The target is a DUF982 domain-containing protein from the Rhizobium/Agrobacterium group.

Target sequence: MTEEDFCRRFITQIELLCSDGRKPFGLVPRWYAMVVASRYWRECGQDGMSPEECAIEDSAYWEDDRRP

Starting antibody Fv, with heavy and light chains each numbered sequentially: VH: QVQLVQSGAEVKKPGASVKVSCKAFGYIFIQKSIHWVRQAPGQGLEWVGWIVPRTGFTKYAQKFQGRVTMTRDTSISTAYMELSRLRSDDTAVYYCARLNLFPLGSWLDVWGQGTMVTVSS VL: DIQMTQSPSSVSASVGDRVTIACRASQDIRSDLNWYQQRPGKAPQLLIYAASNLHSGVPSRFSGSGSGTDFTLTINSLQPEDFATYYCQQTFDTPFTFGGGTKLEIK

Predicted starting complex, target first:
């Protein structure tokens, strides 16, 4: 998988995760995804973590969550 | 409060293995990556690798590839680092630390207390 | 691997002094640079993330600047609790390497 294909699928998945109105850190979903996609390619995507798995993992950081 | 609590000090002989545990409290364990960093006595910090608890995905510094294994047990909110074929220069304090991130960066915001591993004959 | 060169390796200073610590990356890391403080016998603690952002609860006498390859941590008006070792760390690419550290000692 190329970086270009990875980033395209990552951006698509971030937008899908935001279809219910969530905003990653209060930011426009597509803008945010475009900014961070290449980092996920460098850190995870080249080592076999899928773009969709990376997007789901990223989304876990969006909430200021007080759950124990 | 958010806390990482590590297993106690270990003394090992060259050639043995050690497994250090890191139990998470005060947050949802699967939501954030756990990183491992070590520090030899009187020396600086050295990144060993990380694990994504949700998936079990791991990445290691090449120096440790083939000797380190990072795992987790999500049912008890615990990460593990196992280092095999120990040698004297593996003597260090081993830290676990939690990753946090923002759009343009990531950092280690909560650290465990450290686990001293001493390798001596 | 991205090498992080920290200078000076140690510095002696007095309470009330201004101290500047430098960190240089072997390649462009944008702003993916963190600073940590480590007191003797303790785990490191985050001070600054993404080059210039103070972590929650960190006193305003700490500041960070820089981008690309050259970064600076500045401590204005040193306090007794600031005598510790300081580490930079890049998080641009794995392995997420640290600088060699700067030990700040009381004069």
């Amino acid at each position: 998988m190329t970086e270009e294909d990875f980033c395209r699928r990552f951006i698509t998945q971030i937008e899908l995760l935001c279809s219910d109105g969530r905003k990653p850190f209060g930011l426009v979903p597509r803008w945010y995804a475009m900014v961070v996609a290449s980092r996920y390619w460098r850190e995870c995507g080249q080592d076999g973590m899928s773009p969709e798995e990376c997007a789901i993992e990223d989304s876990a950081y969006w909430e200021d969550d007080r759950r124990p | 409060q958010v806390q990482l609590v590590q297993s106690g000090a270990e003394v090992k002989k060259p050639g043995a293995s050690v497994k250090v545990s890191c139990k998470a409290f005060g947050y949802i364990f699967i939501q954030k990556s756990i990183h491992w960093v070590r520090q030899a006595p009187g020396q600086g910090l050295e990144w060993v690798g990380w694990i994504v608890p949700r998936t079990g995905f791991t990445k290691y510094a090449q120096k440790f590839q083939g000797r380190v294994t990072m795992t987790r047990d999500t049912s008890i909110s615990t990460a593990y680092m196992e280092l095999s074929r120990l040698r004297s220069d593996d003597t260090a304090v081993y830290y676990c630390a939690r990753l946090n991130l923002f759009p343009l960066g990531s950092w280690l915001d909560v650290w465990g207390q450290g686990t001293m591993v001493t390798v001596s004959s | 691997d991205i090498q992080m060169t920290q200078s000076p390796s140690s510095v002696s200073a007095s309470v009330g002094d201004r101290v500047t610590i430098a960190c240089r990356a072997s390649q462009d890391i944008r702003s993916d640079l963190n600073w940590y403080q480590q007191r003797p016998g303790k785990a490191p603690q985050l001070l600054i993330y993404a080059a210039s952002n103070l972590h929650s609860g960190v006193p305003s006498r700490f500041s960070g600047s820089g981008s690309g390859t050259d970064f600076t941590l500045t401590i204005n008006s040193l306090q007794p609790e600031d005598f510790a070792t300081y580490y930079c760390q890049q998080t641009f690419d794995t392995p997420f390497t640290f600088g060699g550290g700067t030990k700040l000692e009381i004069k």

Every structure and outcome here is computed, and none comes from a measurement.

## Mutant 1: heavy 31

How does Q to L at heavy position 31 compare with the starting design, the first incumbent? It is predicted to do worse and is dropped. Both side chains at this CDR-H1 site rest against target A60, so the contacts do not explain the loss.

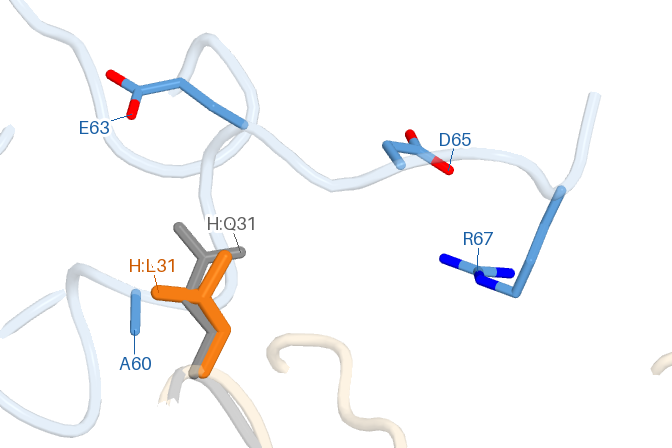
Heavy Q to L at position 31, with the old side chain gray, the new one orange, and target A60, E63, D65 and R67 blue. These views use one predicted model apiece and draw its polar contacts as dashes; the description keeps to bonds found in a majority of the models.

## Mutant 2: heavy 54

Does R to T at heavy position 54 improve binding, or is it a liability? It is a predicted liability. This CDR-H2 arginine forms a salt bridge with target E57, which short, neutral threonine hardly reaches. Heavy S33 gains a hydrogen bond to E57 and heavy V52 meets target M49, but these apparently cannot replace the charge pair.

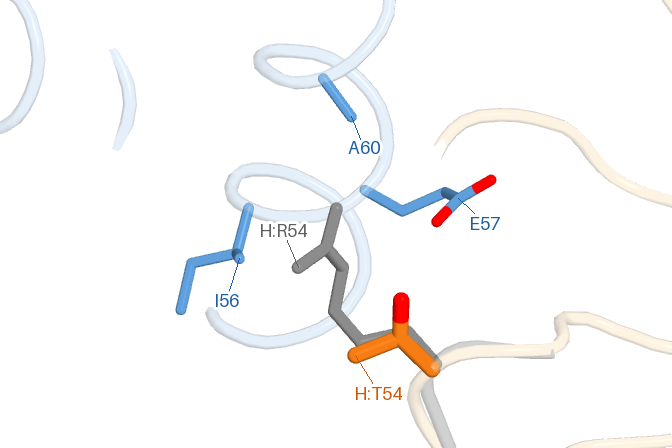
Heavy R to T at position 54, beside target I56, E57 and A60.

## Mutant 3: heavy 31

Which way does affinity move with Q to F at heavy position 31? Predicted affinity stays put, and the incumbent stands. The ring keeps the contact with target A60 and extends to E63. Since phenylalanine is tolerated, hydrophobicity alone seems not to explain leucine's result.

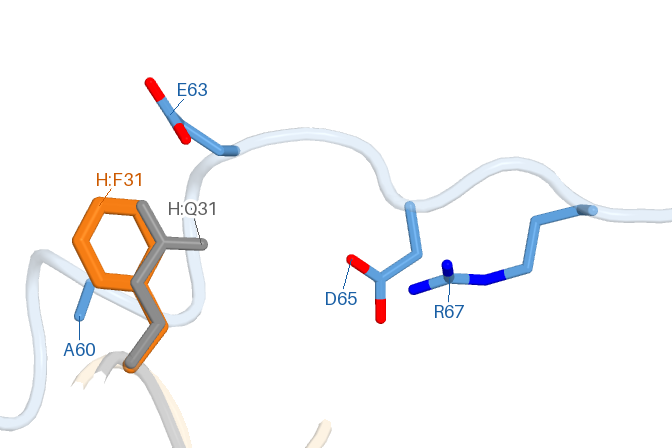
Heavy Q to F at position 31, near target A60 and E63.

## Mutant 4: heavy 59

Does K to M at heavy position 59 leave binding intact? No, it impairs modelled binding. This CDR-H2 lysine forms a salt bridge with target D47 and hydrogen bonds to the backbone of target R42 and E43. Methionine still lies against D47 but makes none of these bonds, suggesting that the charged tip is what matters.

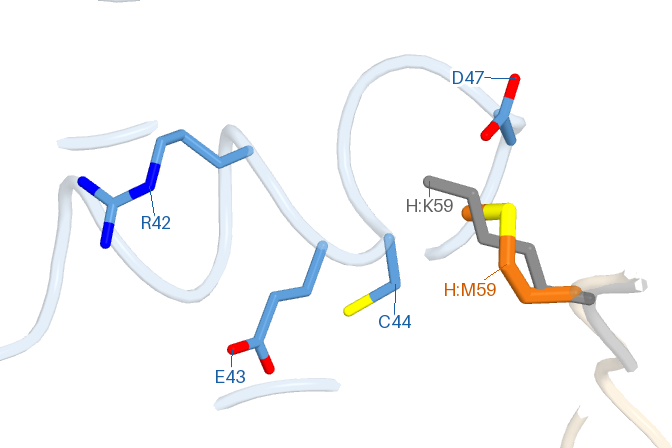
Heavy K to M at position 59, with target R42, E43 and D47.

## Mutant 5: heavy 101

Is the effect of L to R at heavy position 101 positive, negative or null? The predicted effect is positive, and this mutant becomes the incumbent. Leucine in CDR-H3 lies against target F25 and Y61. Arginine gives up F25 but keeps Y61, packs against and hydrogen-bonds to target Y40, and forms a salt bridge with target E43. These polar gains probably outweigh having the target's positive R39 nearby. Heavy V52 also picks up target M49.

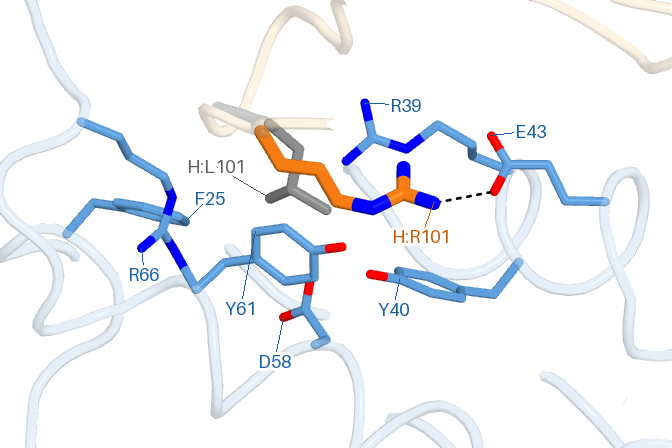
Heavy L to R at position 101, among target F25, R39, Y40, E43 and Y61.

## Mutant 6: heavy 50 and light 30

If I introduce W to Y at heavy position 50 and R to E at light position 30, does binding go down? No, it is expected to hold steady, and neither change is kept. In CDR-H2, tyrosine trades tryptophan's packing against target E43 and C44 for a hydrogen bond to the E43 backbone. In CDR-L1, glutamate removes a positive charge near target R42 but finds no lasting partner.

Elsewhere, light D32 pairs with target R39, heavy L104 meets target V35, and heavy F102 leaves target F25. Gains and losses may cancel.

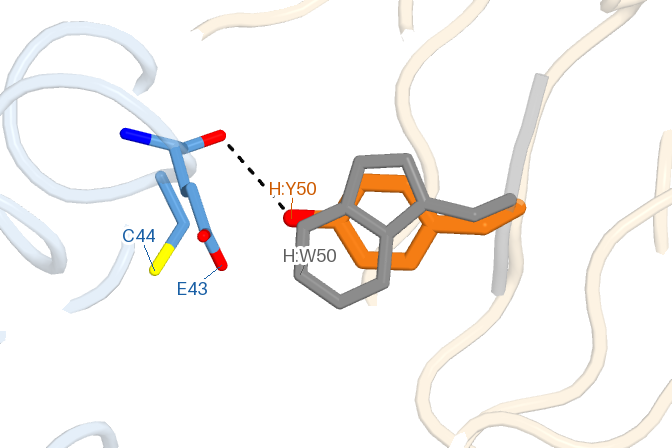
Heavy W to Y at position 50, beside target E43 and C44.

## Mutant 7: heavy 52

How does V to A at heavy position 52 compare with the incumbent? It probably matches it in predicted binding, so valine stays. The smaller CDR-H2 side chain loses target M49 and only grazes E57. Heavy R54 settles against E57, perhaps compensating, while heavy W50 and K59 lose contacts with target E43.

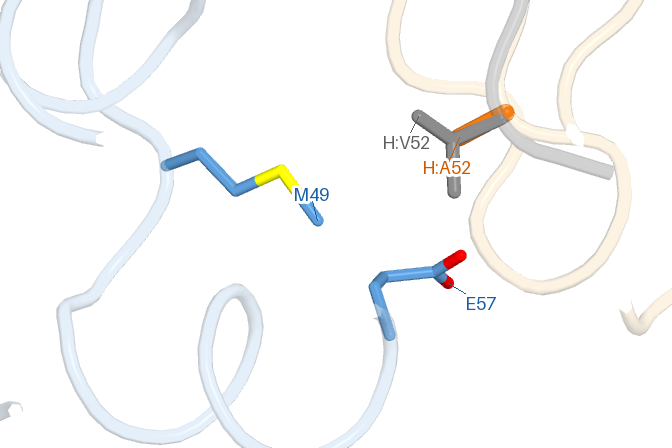
Heavy V to A at position 52, with target M49 and E57.

## Mutant 8: light 92

Does F to S at light position 92 help binding or hurt it? Neither, in the prediction, and it is not adopted. The ring's packing against target R42 disappears, but the hydrogen bond from the CDR-L3 backbone to R42 survives. That bond needs no particular side chain, which may explain the tolerance.

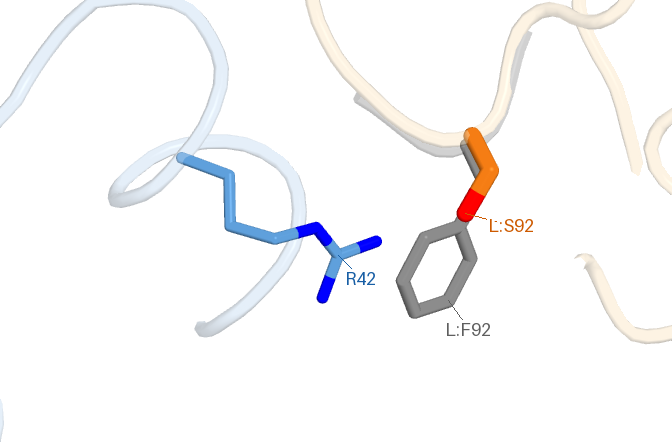
Light F to S at position 92, beside target R42.

## Mutant 9: heavy 57

Where does affinity go with F to W at heavy position 57? Computed affinity goes nowhere, so phenylalanine remains. Either ring in CDR-H2 covers target C44, D47 and M49. The larger one reaches nothing new, and heavy W50, V52 and K59 shed some contact without evident cost.

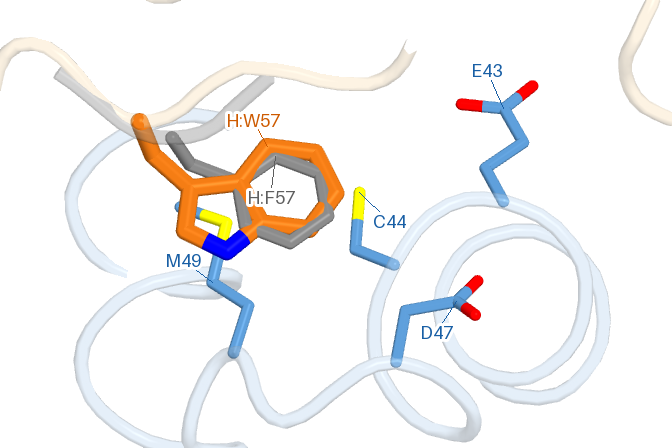
Heavy F to W at position 57, with target C44, D47 and M49.

## Mutant 10: heavy 105

Does G to R at heavy position 105 leave binding intact? Yes, predicted binding is essentially untouched, and the incumbent stands. Neither residue at this CDR-H3 site does more than brush target R39. Heavy T55 gains target E53 and heavy L104 gains target V35 and V36, possibly offset by heavy R101 losing its bond to target Y40 and heavy P103 leaving target L27.

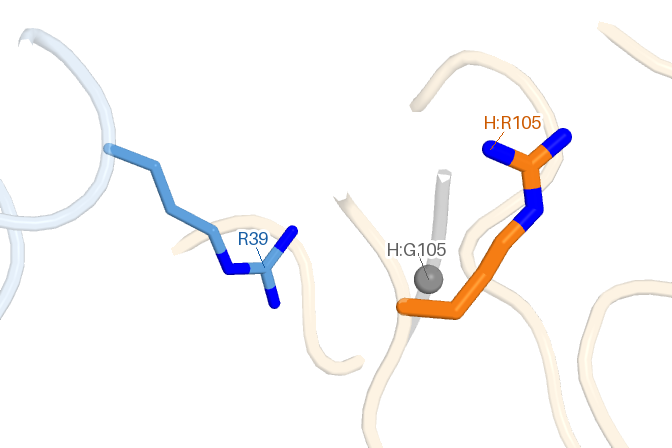
Heavy G to R at position 105, near target R39.

## Mutant 11: heavy 31 and 55

Is the joint effect of Q to N at heavy position 31 and T to N at heavy position 55 positive, negative or null? It is predicted to be positive, and both changes join the incumbent. Heavy N31 sits against target A60 as glutamine does. In CDR-H2, threonine only skims target M49 and E53, whereas asparagine hydrogen-bonds to E53. Heavy L104 also meets target V35. The new bond is a plausible contributor, but neither change is tested alone.

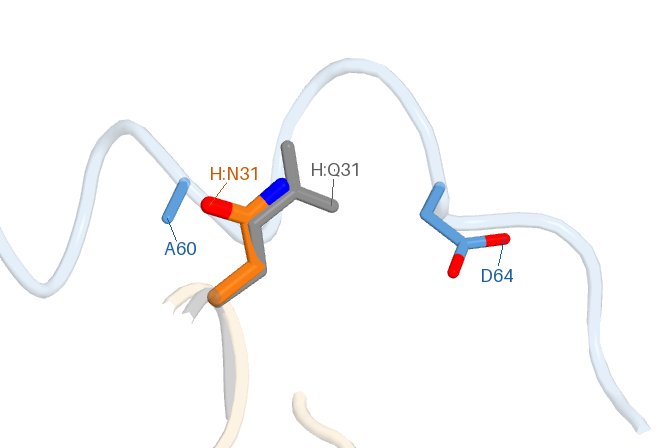
Heavy Q to N at position 31, with target A60 and D64.

## Mutant 12: heavy 101

If I introduce R to E at heavy position 101, does binding go down? Yes, predicted binding drops. Glutamate keeps the hydrogen bond to target Y40 and the contact with Y61, and even forms a salt bridge with target R39. However, it loses the E43 bridge and Y40 packing, and sits near the target's negative D58. The site appears to prefer a positive charge.

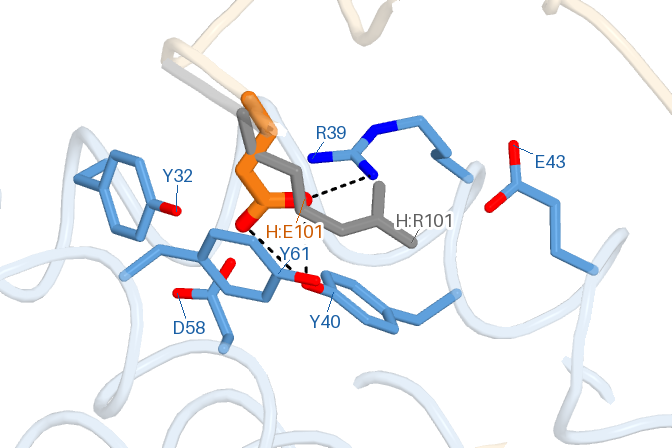
Heavy R to E at position 101, among target R39, Y40, E43, D58 and Y61.

## Mutant 13: light 30

How does R to G at light position 30 fare against the incumbent? It is expected to match it and is not kept. Glycine removes the like charge beside target R42 and makes no stable contact, while heavy L104 slips off target V35. Any repulsion here seems to cost little.

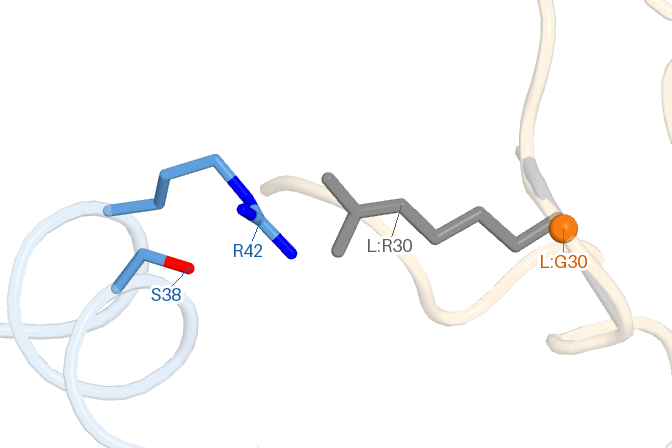
Light R to G at position 30, near target S38 and R42.

## Mutant 14: heavy 57 and 104

Are F to L at heavy position 57 and L to V at heavy position 104 an improvement or a liability? Together they are a modelled liability. Heavy L57 retains target M49 but loses C44 and D47. In CDR-H3, V104 keeps target V35 and adds a backbone hydrogen bond to target R39. Heavy W50, V52 and N55 also lose contacts, so looser CDR-H2 packing is a likely cause, though the two changes are not separated.

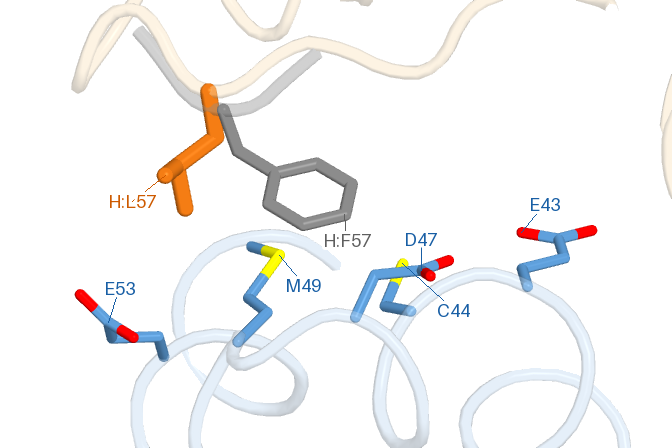
Heavy F to L at position 57, with target C44, D47 and M49.

## Mutant 15: heavy 101

Which way does affinity move with R to V at heavy position 101? Predicted affinity moves downward. Valine touches target Y61 but offers nothing to Y40 or E43, and heavy W50 also loses E43. As with leucine, hydrophobic contact seems a poor substitute for arginine's reach and polar bonds.

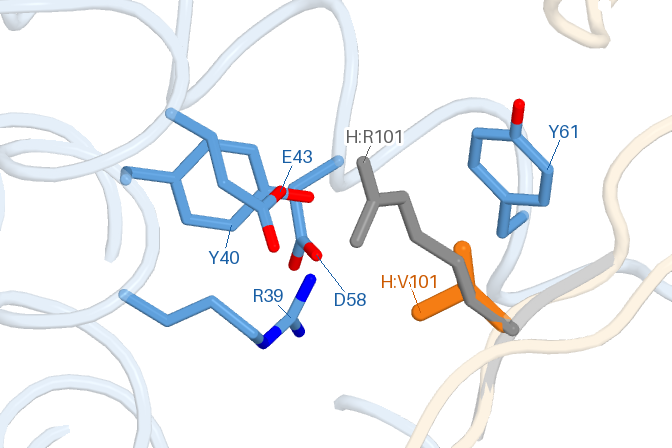
Heavy R to V at position 101, with target Y40, E43 and Y61.

## Mutant 16: heavy 52 and 101

Do V to E at heavy position 52 and R to I at heavy position 101 leave binding intact? No, they impair computed binding. Heavy E52 loses target M49 and presses a negative charge against target E57. Isoleucine contacts target F25 and Y61, like the original leucine, without bonding to Y40 or E43. Heavy N55 and K59 lose hydrogen bonds too. Either change could contribute.

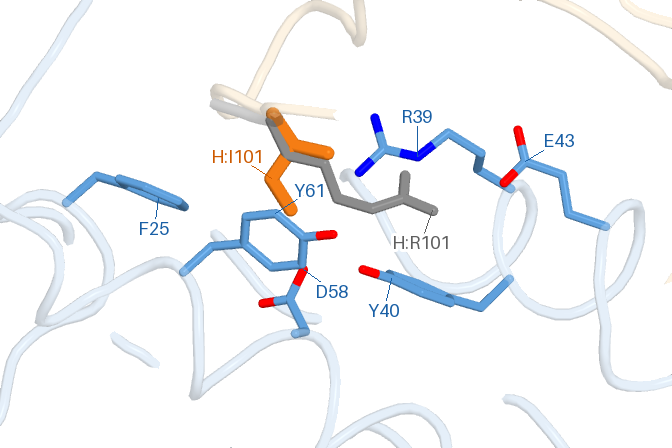
Heavy R to I at position 101, among target F25, Y40, E43 and Y61.

## Mutant 17: heavy 102

Is the effect of F to N at heavy position 102 positive, negative or null? The computed effect is positive, making this the new incumbent. The CDR-H3 phenylalanine by now only grazes target F25 and R39. Asparagine lies against F25, and its backbone hydrogen-bonds to R39, so the smaller residue may let the loop seat better. The gain comes despite heavy V52, N55 and L104 losing their respective contacts with target M49, E53 and V35.

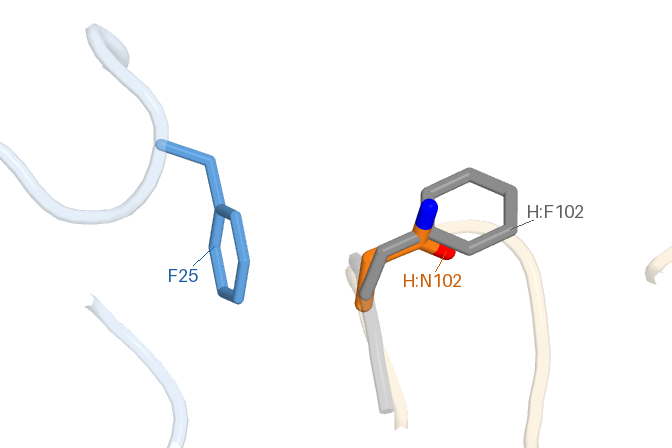
Heavy F to N at position 102, beside target F25.

## Mutant 18: heavy 99

If I introduce L to W at heavy position 99, does binding go down? No, predicted binding holds steady, and leucine stays. Both residues at this CDR-H3 site scarcely reach target Y61, so the added bulk appears unused. Heavy R101 gains packing against target R39, while heavy K59 loses its bond to the target's R42 backbone.

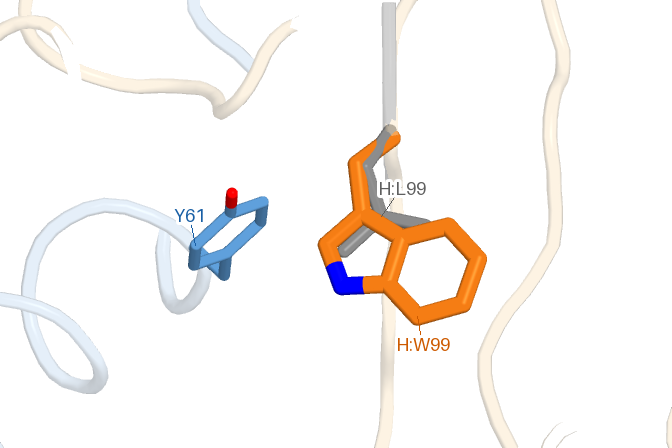
Heavy L to W at position 99, near target Y61.

## Which design comes out on top?

Mutant 17 does, with a confidently modelled interface and a predicted standing far above the start. It carries Q to N at position 31, T to N at position 55, L to R at position 101 and F to N at position 102, all in the heavy chain.

Final design: VH: QVQLVQSGAEVKKPGASVKVSCKAFGYIFINKSIHWVRQAPGQGLEWVGWIVPRNGFTKYAQKFQGRVTMTRDTSISTAYMELSRLRSDDTAVYYCARLNRNPLGSWLDVWGQGTMVTVSS VL: DIQMTQSPSSVSASVGDRVTIACRASQDIRSDLNWYQQRPGKAPQLLIYAASNLHSGVPSRFSGSGSGTDFTLTINSLQPEDFATYYCQQTFDTPFTFGGGTKLEIK

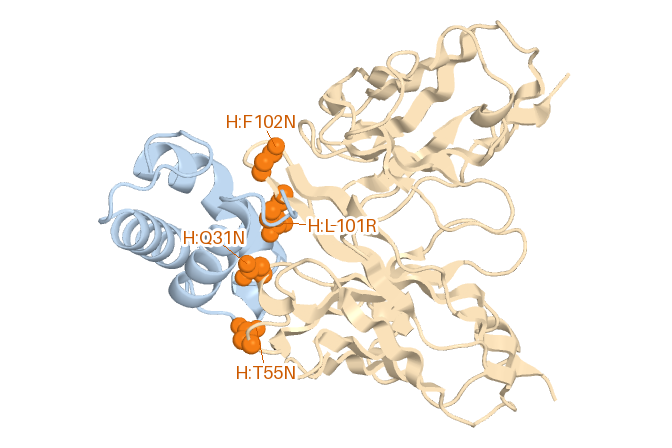
The whole final complex, with the target pale blue, the binder pale orange, and side chains that differ from the start as orange spheres.

## What does this target want from a binder?

The predictions favor long, positive side chains facing the target's acidic residues: heavy R101 at target E43, heavy R54 at target E57 and heavy K59 at target D47. In the final model, heavy K32 and R98 also pair with target D65.

Around these, they favor an aromatic ring at heavy 57 over target C44, D47 and M49, and asparagine over phenylalanine at heavy 102. The backbones of heavy N102 and P103 bond to target R39, and the proline rests against target F25, L27 and Y32. Asparagines at heavy 31 and 55 are supported only as a pair. Light 30 and 92 tolerate smaller residues, and extra bulk at heavy 99 or 105 brings no predicted gain.

The predictions argue against leucine at heavy 31 and, less certainly, an acid at heavy 52 or a smaller residue at heavy 57. Most consistently, they argue against giving up the positive charge at heavy 54, 59 or 101.